# Reading a nanobody's interface with MmeI

A tyrosine sits in a loop of our target, just after two acidic residues and just before a strand, offering an aromatic surface beside negative charge. The target sequence comes from MmeI, a type IIL restriction-modification enzyme from Coriobacteriales, and the binder is a 118-residue nanobody.

Target: MAGTKADAEAFAKRWAGRGDETQEGRSYWIDLFQNVLGVEDAIERLKFEVPVHTDSGSSHAGYIDVLIPSASALVEMKGKDVDLDKKEVRQGREVTPAEQGRGYAVGLPLNQQPRYVIACNFREIRVYDRNVNPLCTGDEYLRLELVELPKNLPALKFLNGGGVSS

Starting nanobody: QVQLQESGGGLVQAGGSLRLSCAASGTLSDFDSVGWYRQAPGKERELVAGIILGALTNYADSVKSRFTISRDNAKNTVYLQMNSLKPEDTAVYYCAAGEELFFSFDYWGQGTQVTVSS

The predicted pose of the binder on its target:
């Protein structure tokens, strides 16, 4: 029976100390959806490595690590050792993972742009609501650490597609 | 209709402490999120601290380790303990509450002035 505190505890233990961005990001989100959220059709709900154009006139394309259309969300994954407050230089600008994800969101057709931008380094999940924090900057985000997941499962209910629509 | 009323502001010397209170007219536990914002003259309102689901806390970097948000559902009150105050903490502080999980606040207090002198 997926979706219990025990399932969340098992998930947290499985991923403790792990997190290779390129090899394990897909597995992390499938595991979360199937075994913590109880979503049986997780592979149909999650789209991986979705190409986007991140600026006008550039030959550079970006890739959304995880797109979750049913929850109006995208995920920018970083490896376990990356601080989600750390900025990287992207096309002459310093951006955090959340700001990078926001850039990908606005690169989609307007009617496909996700409301939620998620930055994740396996150890924590930060959810930015673009309706409240359109630039995905600063401190207005939901922060959920892996070790706190079992006691805070309701914080992820929006991922099941049953959240507030607007 | 929910009303939020802040109290506990005032004038304090740098290095001092203040405890702000926010009394709610409704049942505080009905709100998924509560928070404190501040606005200094000429500046945009900014998040200081928030609680989601009663336990998930978030703090602005400028106040981290110095300020503590808490809620007391039995007293229908949200608190902001402010220690090691600096002149740049001078602002009107607003309490906010919402029935959604994120920082989407439907209800705001009138604000309380905090002035930190050097």
């Amino acid at each position: 029976m997926a979706g219990t505190k025990a399932d969340a505890e098992a998930f947290a233990k499985r991923w403790a100390g792990r997190g290779d961005e390129t090899q394990e990001g897909r597995s992390y989100w499938i595991d979360l959806f199937q075994n913590v959220l109880g979503v049986e059709d997780a592979i149909e709900r999650l789209k991986f490595e979705v190409p986007v154009h991140t600026d006008s006139g550039s030959s550079h394309a970006g890739y959304i690590d995880v797109l979750i259309p049913s929850a109006s969300a995208l995920v920018e994954m970083k490896g376990k050792d990356v601080d989600l407050d750390k900025k990287e230089v992207r096309q002459g600008r310093e951006v955090t993972p959340a700001e990078q994800g926001r850039g990908y969101a606005v690169g989609l057709p307007l009617n496909q742009q996700p409301r939620y931008v998620i930055a994740c380094n396996f150890r924590e999940i930060r959810v930015y609501d673009r309706n409240v924090n359109p630039l995905c900057t600063g401190d207005e985000y939901l922060r959920l650490e892996l070790v706190e997941l079992p006691k805070n499962l309701p914080a992820l209910k929006f991922l099941n597609g049953g959240g507030v629509s607007s | 209709q929910v009303q939020l009323q802040e109290s506990g502001g005032g004038l304090v010397q740098a290095g001092g402490s203040l405890r702000l209170s926010c009394a709610a007219s409704g049942t505080l536990s009905d709100f998924d999120s509560v928070g404190w914002y501040r606005q200094a003259p000429g500046k945009e309102r900014e998040l200081v601290a928030g609680i989601i689901l009663g336990a998930l806390t978030n703090y602005a970097d400028s106040v981290k380790s110095r300020f503590t948000i808490s809620r007391d559902n039995a007293k229908n009150t949200v608190y902001l303990q402010m220690n090691s105050l600096k002149p740049e903490d001078t602002a009107v502080y607003y309490c906010a509450a919402g029935e959604e999980l994120f920082f989407s606040f439907d209800y705001w207090g009138q604000g309380t002035q905090v002035t930190v002198s050097s």

That tyrosine is target Y141. Numbering runs sequentially along each chain, without an antibody scheme. Every structure and binding outcome here is computed, and none is measured. Each trial alters the parent sequence, the best design so far.

## Trial 1: N58W and S104F

Problem: The starting nanobody has no reliable placement on the target. Two polar residues, in its CDR2 and CDR3 loops, become aromatic. What is the expected binding outcome?

Solution: Probably diminished binding. The placement stays uncertain, so contacts cannot explain why.

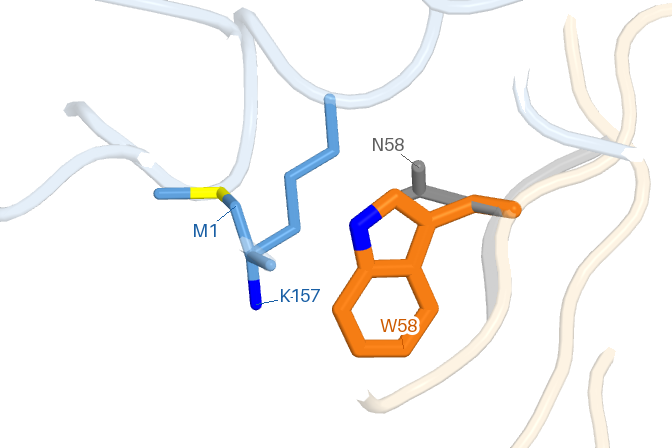
N58W near target M1 and K157, with the old binder laid onto the new pose (old side chain gray, new orange, target blue). In every panel, a dashed line is a polar contact in that particular model; the text goes by what most predictions agree on, which may be fewer bonds.

## Trial 2: E100Y and S104E

Problem: CDR3, with no known contacts, gains a ring and moves its negative charge. What does this do to the predicted strength of the complex?

Solution: It weakens it, again with no settled pose to interpret.

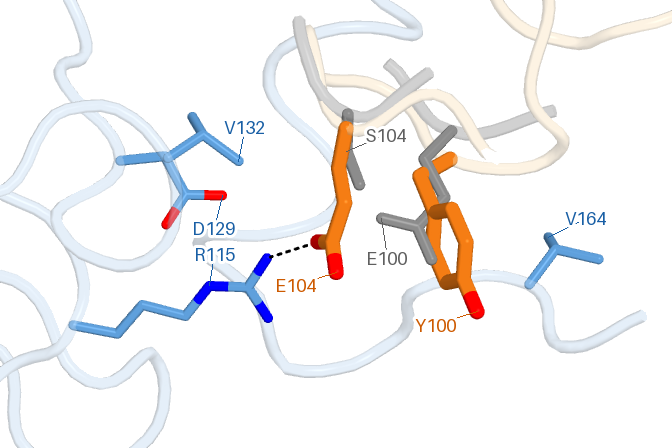
E100Y and S104E with target R115, D129, V132 and V164.

## Trial 3: L53F and L56F

Problem: Two CDR2 leucines without established partners become bulkier phenylalanines. Is complex formation favoured or disfavoured?

Solution: Disfavoured, in the prediction. No dependable interface emerges, and the starting design remains the parent sequence.

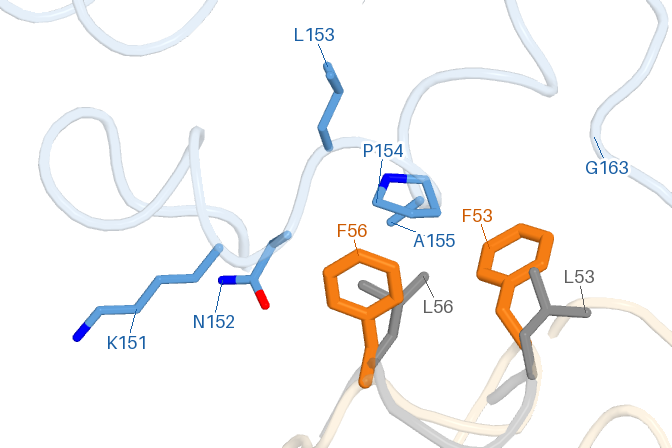
L53F and L56F with target N152, P154 and A155, the old binder laid onto the new pose.

## Trial 4: A55S and F103Y

Problem: A55 in CDR2 and F103 in CDR3, neither reliably placed, each gain a hydroxyl. Does predicted binding rise?

Solution: Yes, it rises, and a definite pose appears. Binder Y103 rests against target E140 and Y141, while S55 grazes the helical target residues E148 and N152. Hydroxyls may suit these polar surroundings, though neither swap can be credited alone. Both enter the parent sequence.

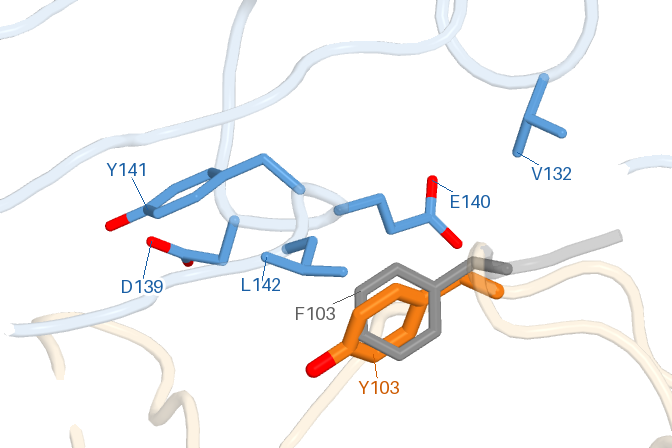
F103Y with target D139, E140 and Y141.

## Trial 5: L56N and S104F

Problem: Binder L56 nestles against target L144, E148 and N152, and S104 brushes target V132. The first turns polar, the second aromatic. What should we expect for binding?

Solution: Probably much diminished binding. The pose becomes uncertain, perhaps because asparagine covers target L144 poorly compared with a nonpolar leucine.

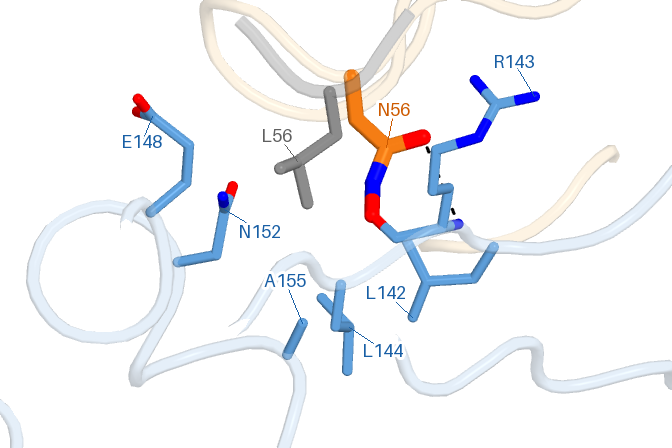
L56N with target L144, E148 and N152.

## Trial 6: L101F and Y103D

Problem: In CDR3, L101 skims target P154 and A155, and Y103 lies on target E140 and Y141. What do a ring at 101 and an acid at 103 do to the complex?

Solution: They are predicted to weaken it greatly, leaving no clear pose. Aspartate plausibly sacrifices aromatic packing while repelling target E140.

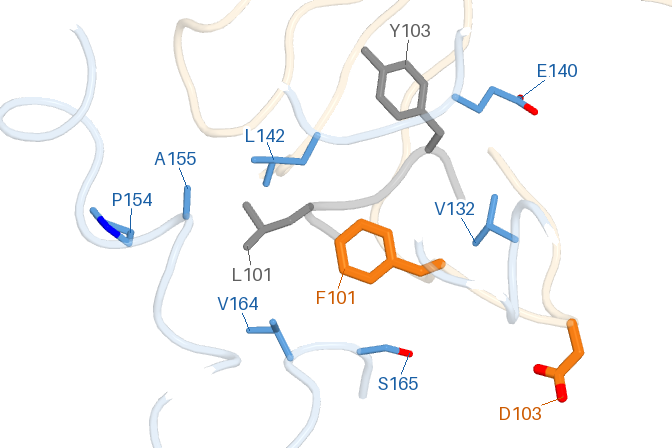
L101F and Y103D laid onto the earlier pose, with target E140, P154 and A155.

## Trial 7: N58V and Y103N

Problem: Binder N58 hydrogen-bonds to the backbone of target D139 and Y141 and, like Y103, leans on Y141. Do valine at 58 and asparagine at 103 favour complex formation?

Solution: It is strongly disfavoured in the model, and the placement is lost. Valine's side chain cannot hydrogen-bond, and asparagine lacks tyrosine's broad face. Either loss could matter.

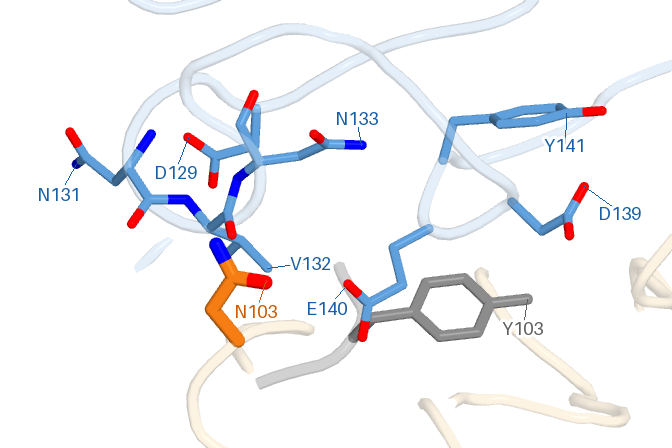
Y103N laid onto the earlier pose, with target D139, E140 and Y141.

## Trial 8: L56Y and Y103R

Problem: Binder L56, against target L144 and the nearby helix, becomes tyrosine. Y103, beside target E140, becomes arginine. Does predicted binding rise?

Solution: No, it falls sharply, with no trustworthy pose. Arginine might pair with glutamate, but it may replace the ring's packing poorly, or tyrosine may crowd position 56.

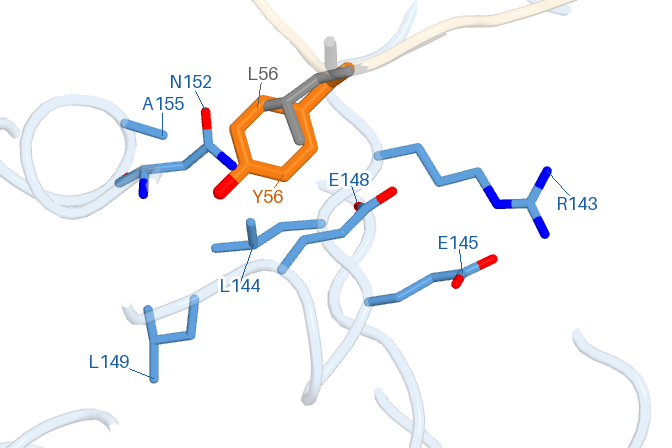
L56Y laid onto the earlier pose, with target L144, E148 and N152.

## Trial 9: L101A and F102L

Problem: Binder F102 sits among target Y116, V127, D129, L142 and F158, while L101 lightly meets target P154 and A155. Both shrink. What is the expected outcome?

Solution: Probably far poorer binding, and the nanobody no longer settles. Leucine may underfill the largely hydrophobic pocket, although trimming 101 could contribute.

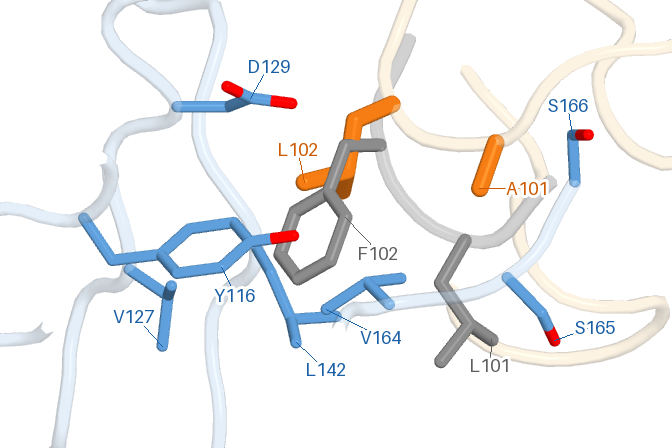
L101A and F102L with target Y116, V127, L142 and V164.

## Trial 10: D32N and S104R

Problem: D32 in CDR1 has no lasting contact, and binder S104 just reaches target V132. One loses negative charge and the other gains positive charge. What happens to the complex's predicted strength?

Solution: It increases greatly, and both swaps join the parent sequence. N32 grazes target V164. Binder R104 lies near target R115, and binder K64 now approaches target R143, but these like-charge pairs do not explain a gain. Possibly a more positive nanobody suits the site's acidic residues overall.

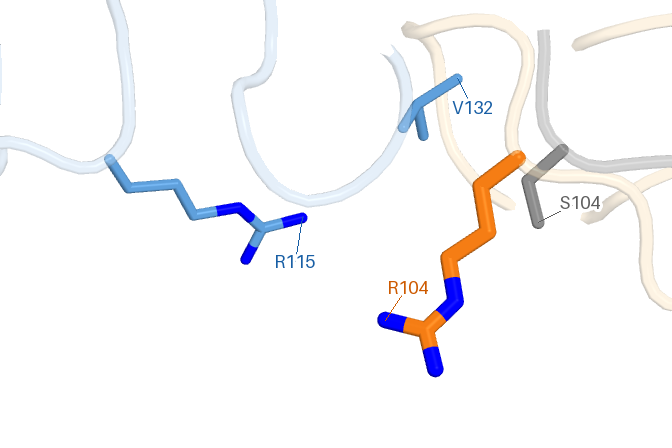
S104R with target R115 and V132.

## Trial 11: L101V and R104S

Problem: Binder L101 now presses against target A155 and V164, and R104 neighbours target R115. Does shortening the first and restoring serine at the second favour complex formation?

Solution: The prediction strongly disfavours it. V101 keeps V164 but loses A155, and S104 again brushes V132. Shorter reach, lost charge or both may be responsible.

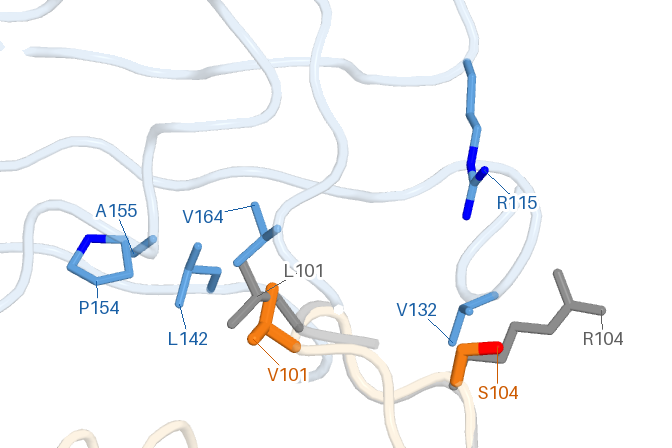
L101V and R104S with target R115, V132, A155 and V164.

## Trial 12: T57I and Y103W

Problem: T57 in CDR2, in faint contact with target R143, turns nonpolar. Binder Y103, on target E140 and Y141, gets a larger ring system. Does predicted binding rise?

Solution: No, it drops steeply and the pose is unresolved. Tryptophan may fit the loop poorly, though isoleucine's effect cannot be separated.

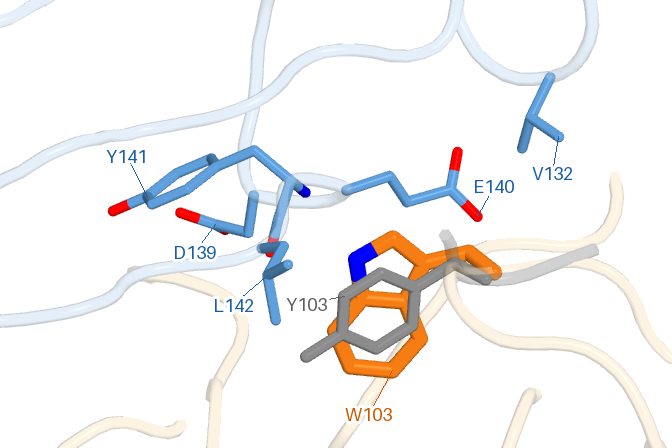
Y103W with target E140, Y141 and L142.

## Trial 13: N58A and L101M

Problem: Binder N58 hydrogen-bonds to the target D139 backbone and touches Y141, while L101 covers target A155 and V164. What do we expect from a small alanine and a flexible methionine?

Solution: Probably greatly diminished binding, without a stable placement. Losing the backbone hydrogen bond is one likely cause.

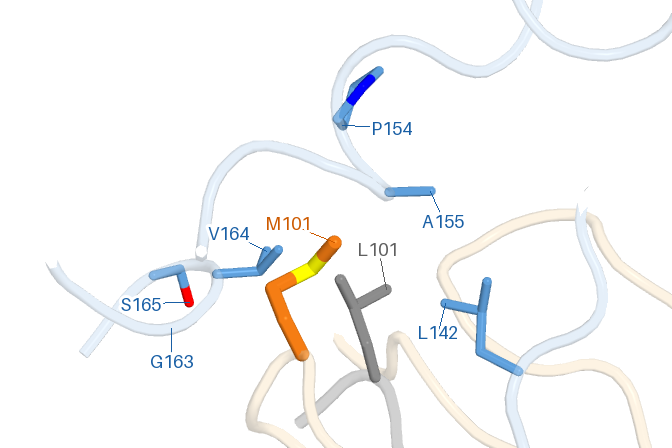
L101M laid onto the earlier pose, with target P154, A155 and V164.

## Trial 14: N58L and L101M

Problem: The same contacts are at stake, but position 58 takes leucine, closer to asparagine in size, alongside methionine at 101. What does this do to the complex?

Solution: It weakens it severely in the model, and no pose holds. Bulk at 58 brings no rescue, which suggests the amide matters, but the shared L101M could also explain both trials.

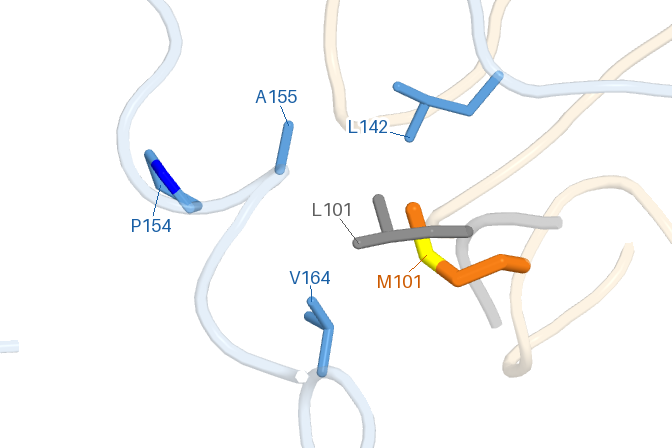
L101M laid onto the earlier pose, with target L142, A155 and V164.

## Trial 15: S55L and Y103W

Problem: Binder S55 skims target N152, and Y103 rests on target E140 and Y141. Both grow. Is complex formation favoured or disfavoured?

Solution: Heavily disfavoured, by prediction, with no firm placement. Tryptophan at 103 again accompanies a large loss, hinting at crowding, although it is never tested alone.

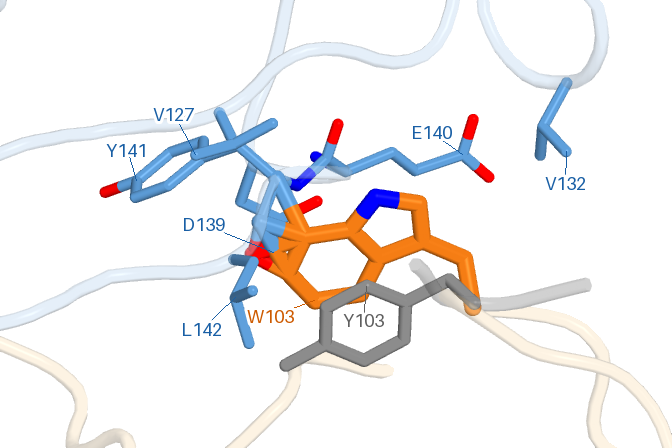
Y103W with target V132, E140 and Y141.

## Trial 16: V34M and G54E

Problem: Neither V34 in CDR1 nor G54 in CDR2 consistently touches the target. One lengthens and the other gains an acidic side chain. Does predicted binding rise?

Solution: Yes, it rises, and both swaps are kept. Neither new residue makes a steady contact. Binder K64 is no longer close to target R143, which might ease repulsion, but the cause remains unclear.

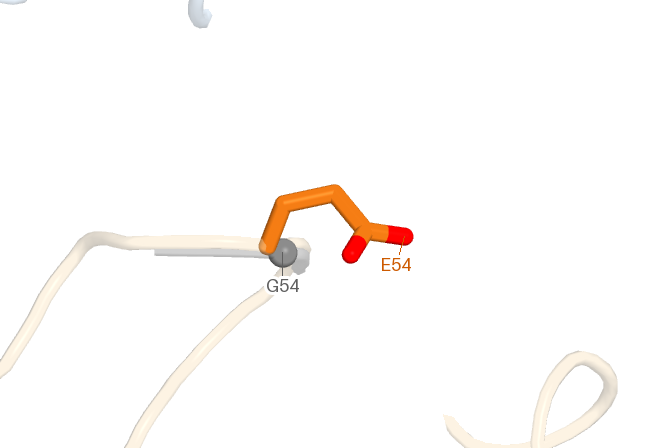
G54E, with no target residue close enough to draw.

## What this target wants

The best design carries D32N, V34M, G54E, A55S, F103Y and S104R. It is predicted to bind far better than the start, with a confidently modelled interface.

Final nanobody: QVQLQESGGGLVQAGGSLRLSCAASGTLSDFNSMGWYRQAPGKERELVAGIILESLTNYADSVKSRFTISRDNAKNTVYLQMNSLKPEDTAVYYCAAGEELFYRFDYWGQGTQVTVSS

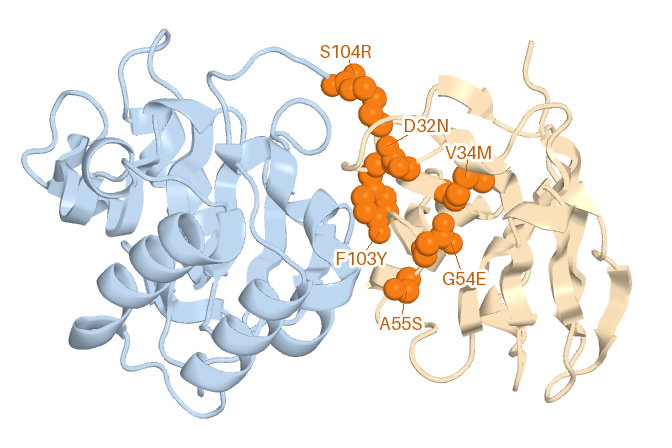
The whole complex, target pale blue and binder pale orange, with side chains that differ from the start as orange spheres.

The predictions favour phenylalanine at binder 102, in the pocket lined by target Y116, V127, L142 and F158. Along the target's D139 to Y141 loop, they favour tyrosine at 103 and a hydrogen-bonding asparagine at 58, supported by framework Y37 and L47. Binder I52, L53, L56 and L101 supply aliphatic packing on the adjoining strand and helix, and binder E100 forms a salt bridge with target R115.

They also favour N32 together with R104, despite the latter's like-charged neighbour. They argue against shrinking 102, removing the amide at 58, or replacing Y103, L56 or L101. Because every trial pairs two swaps, each preference for a single position remains an inference.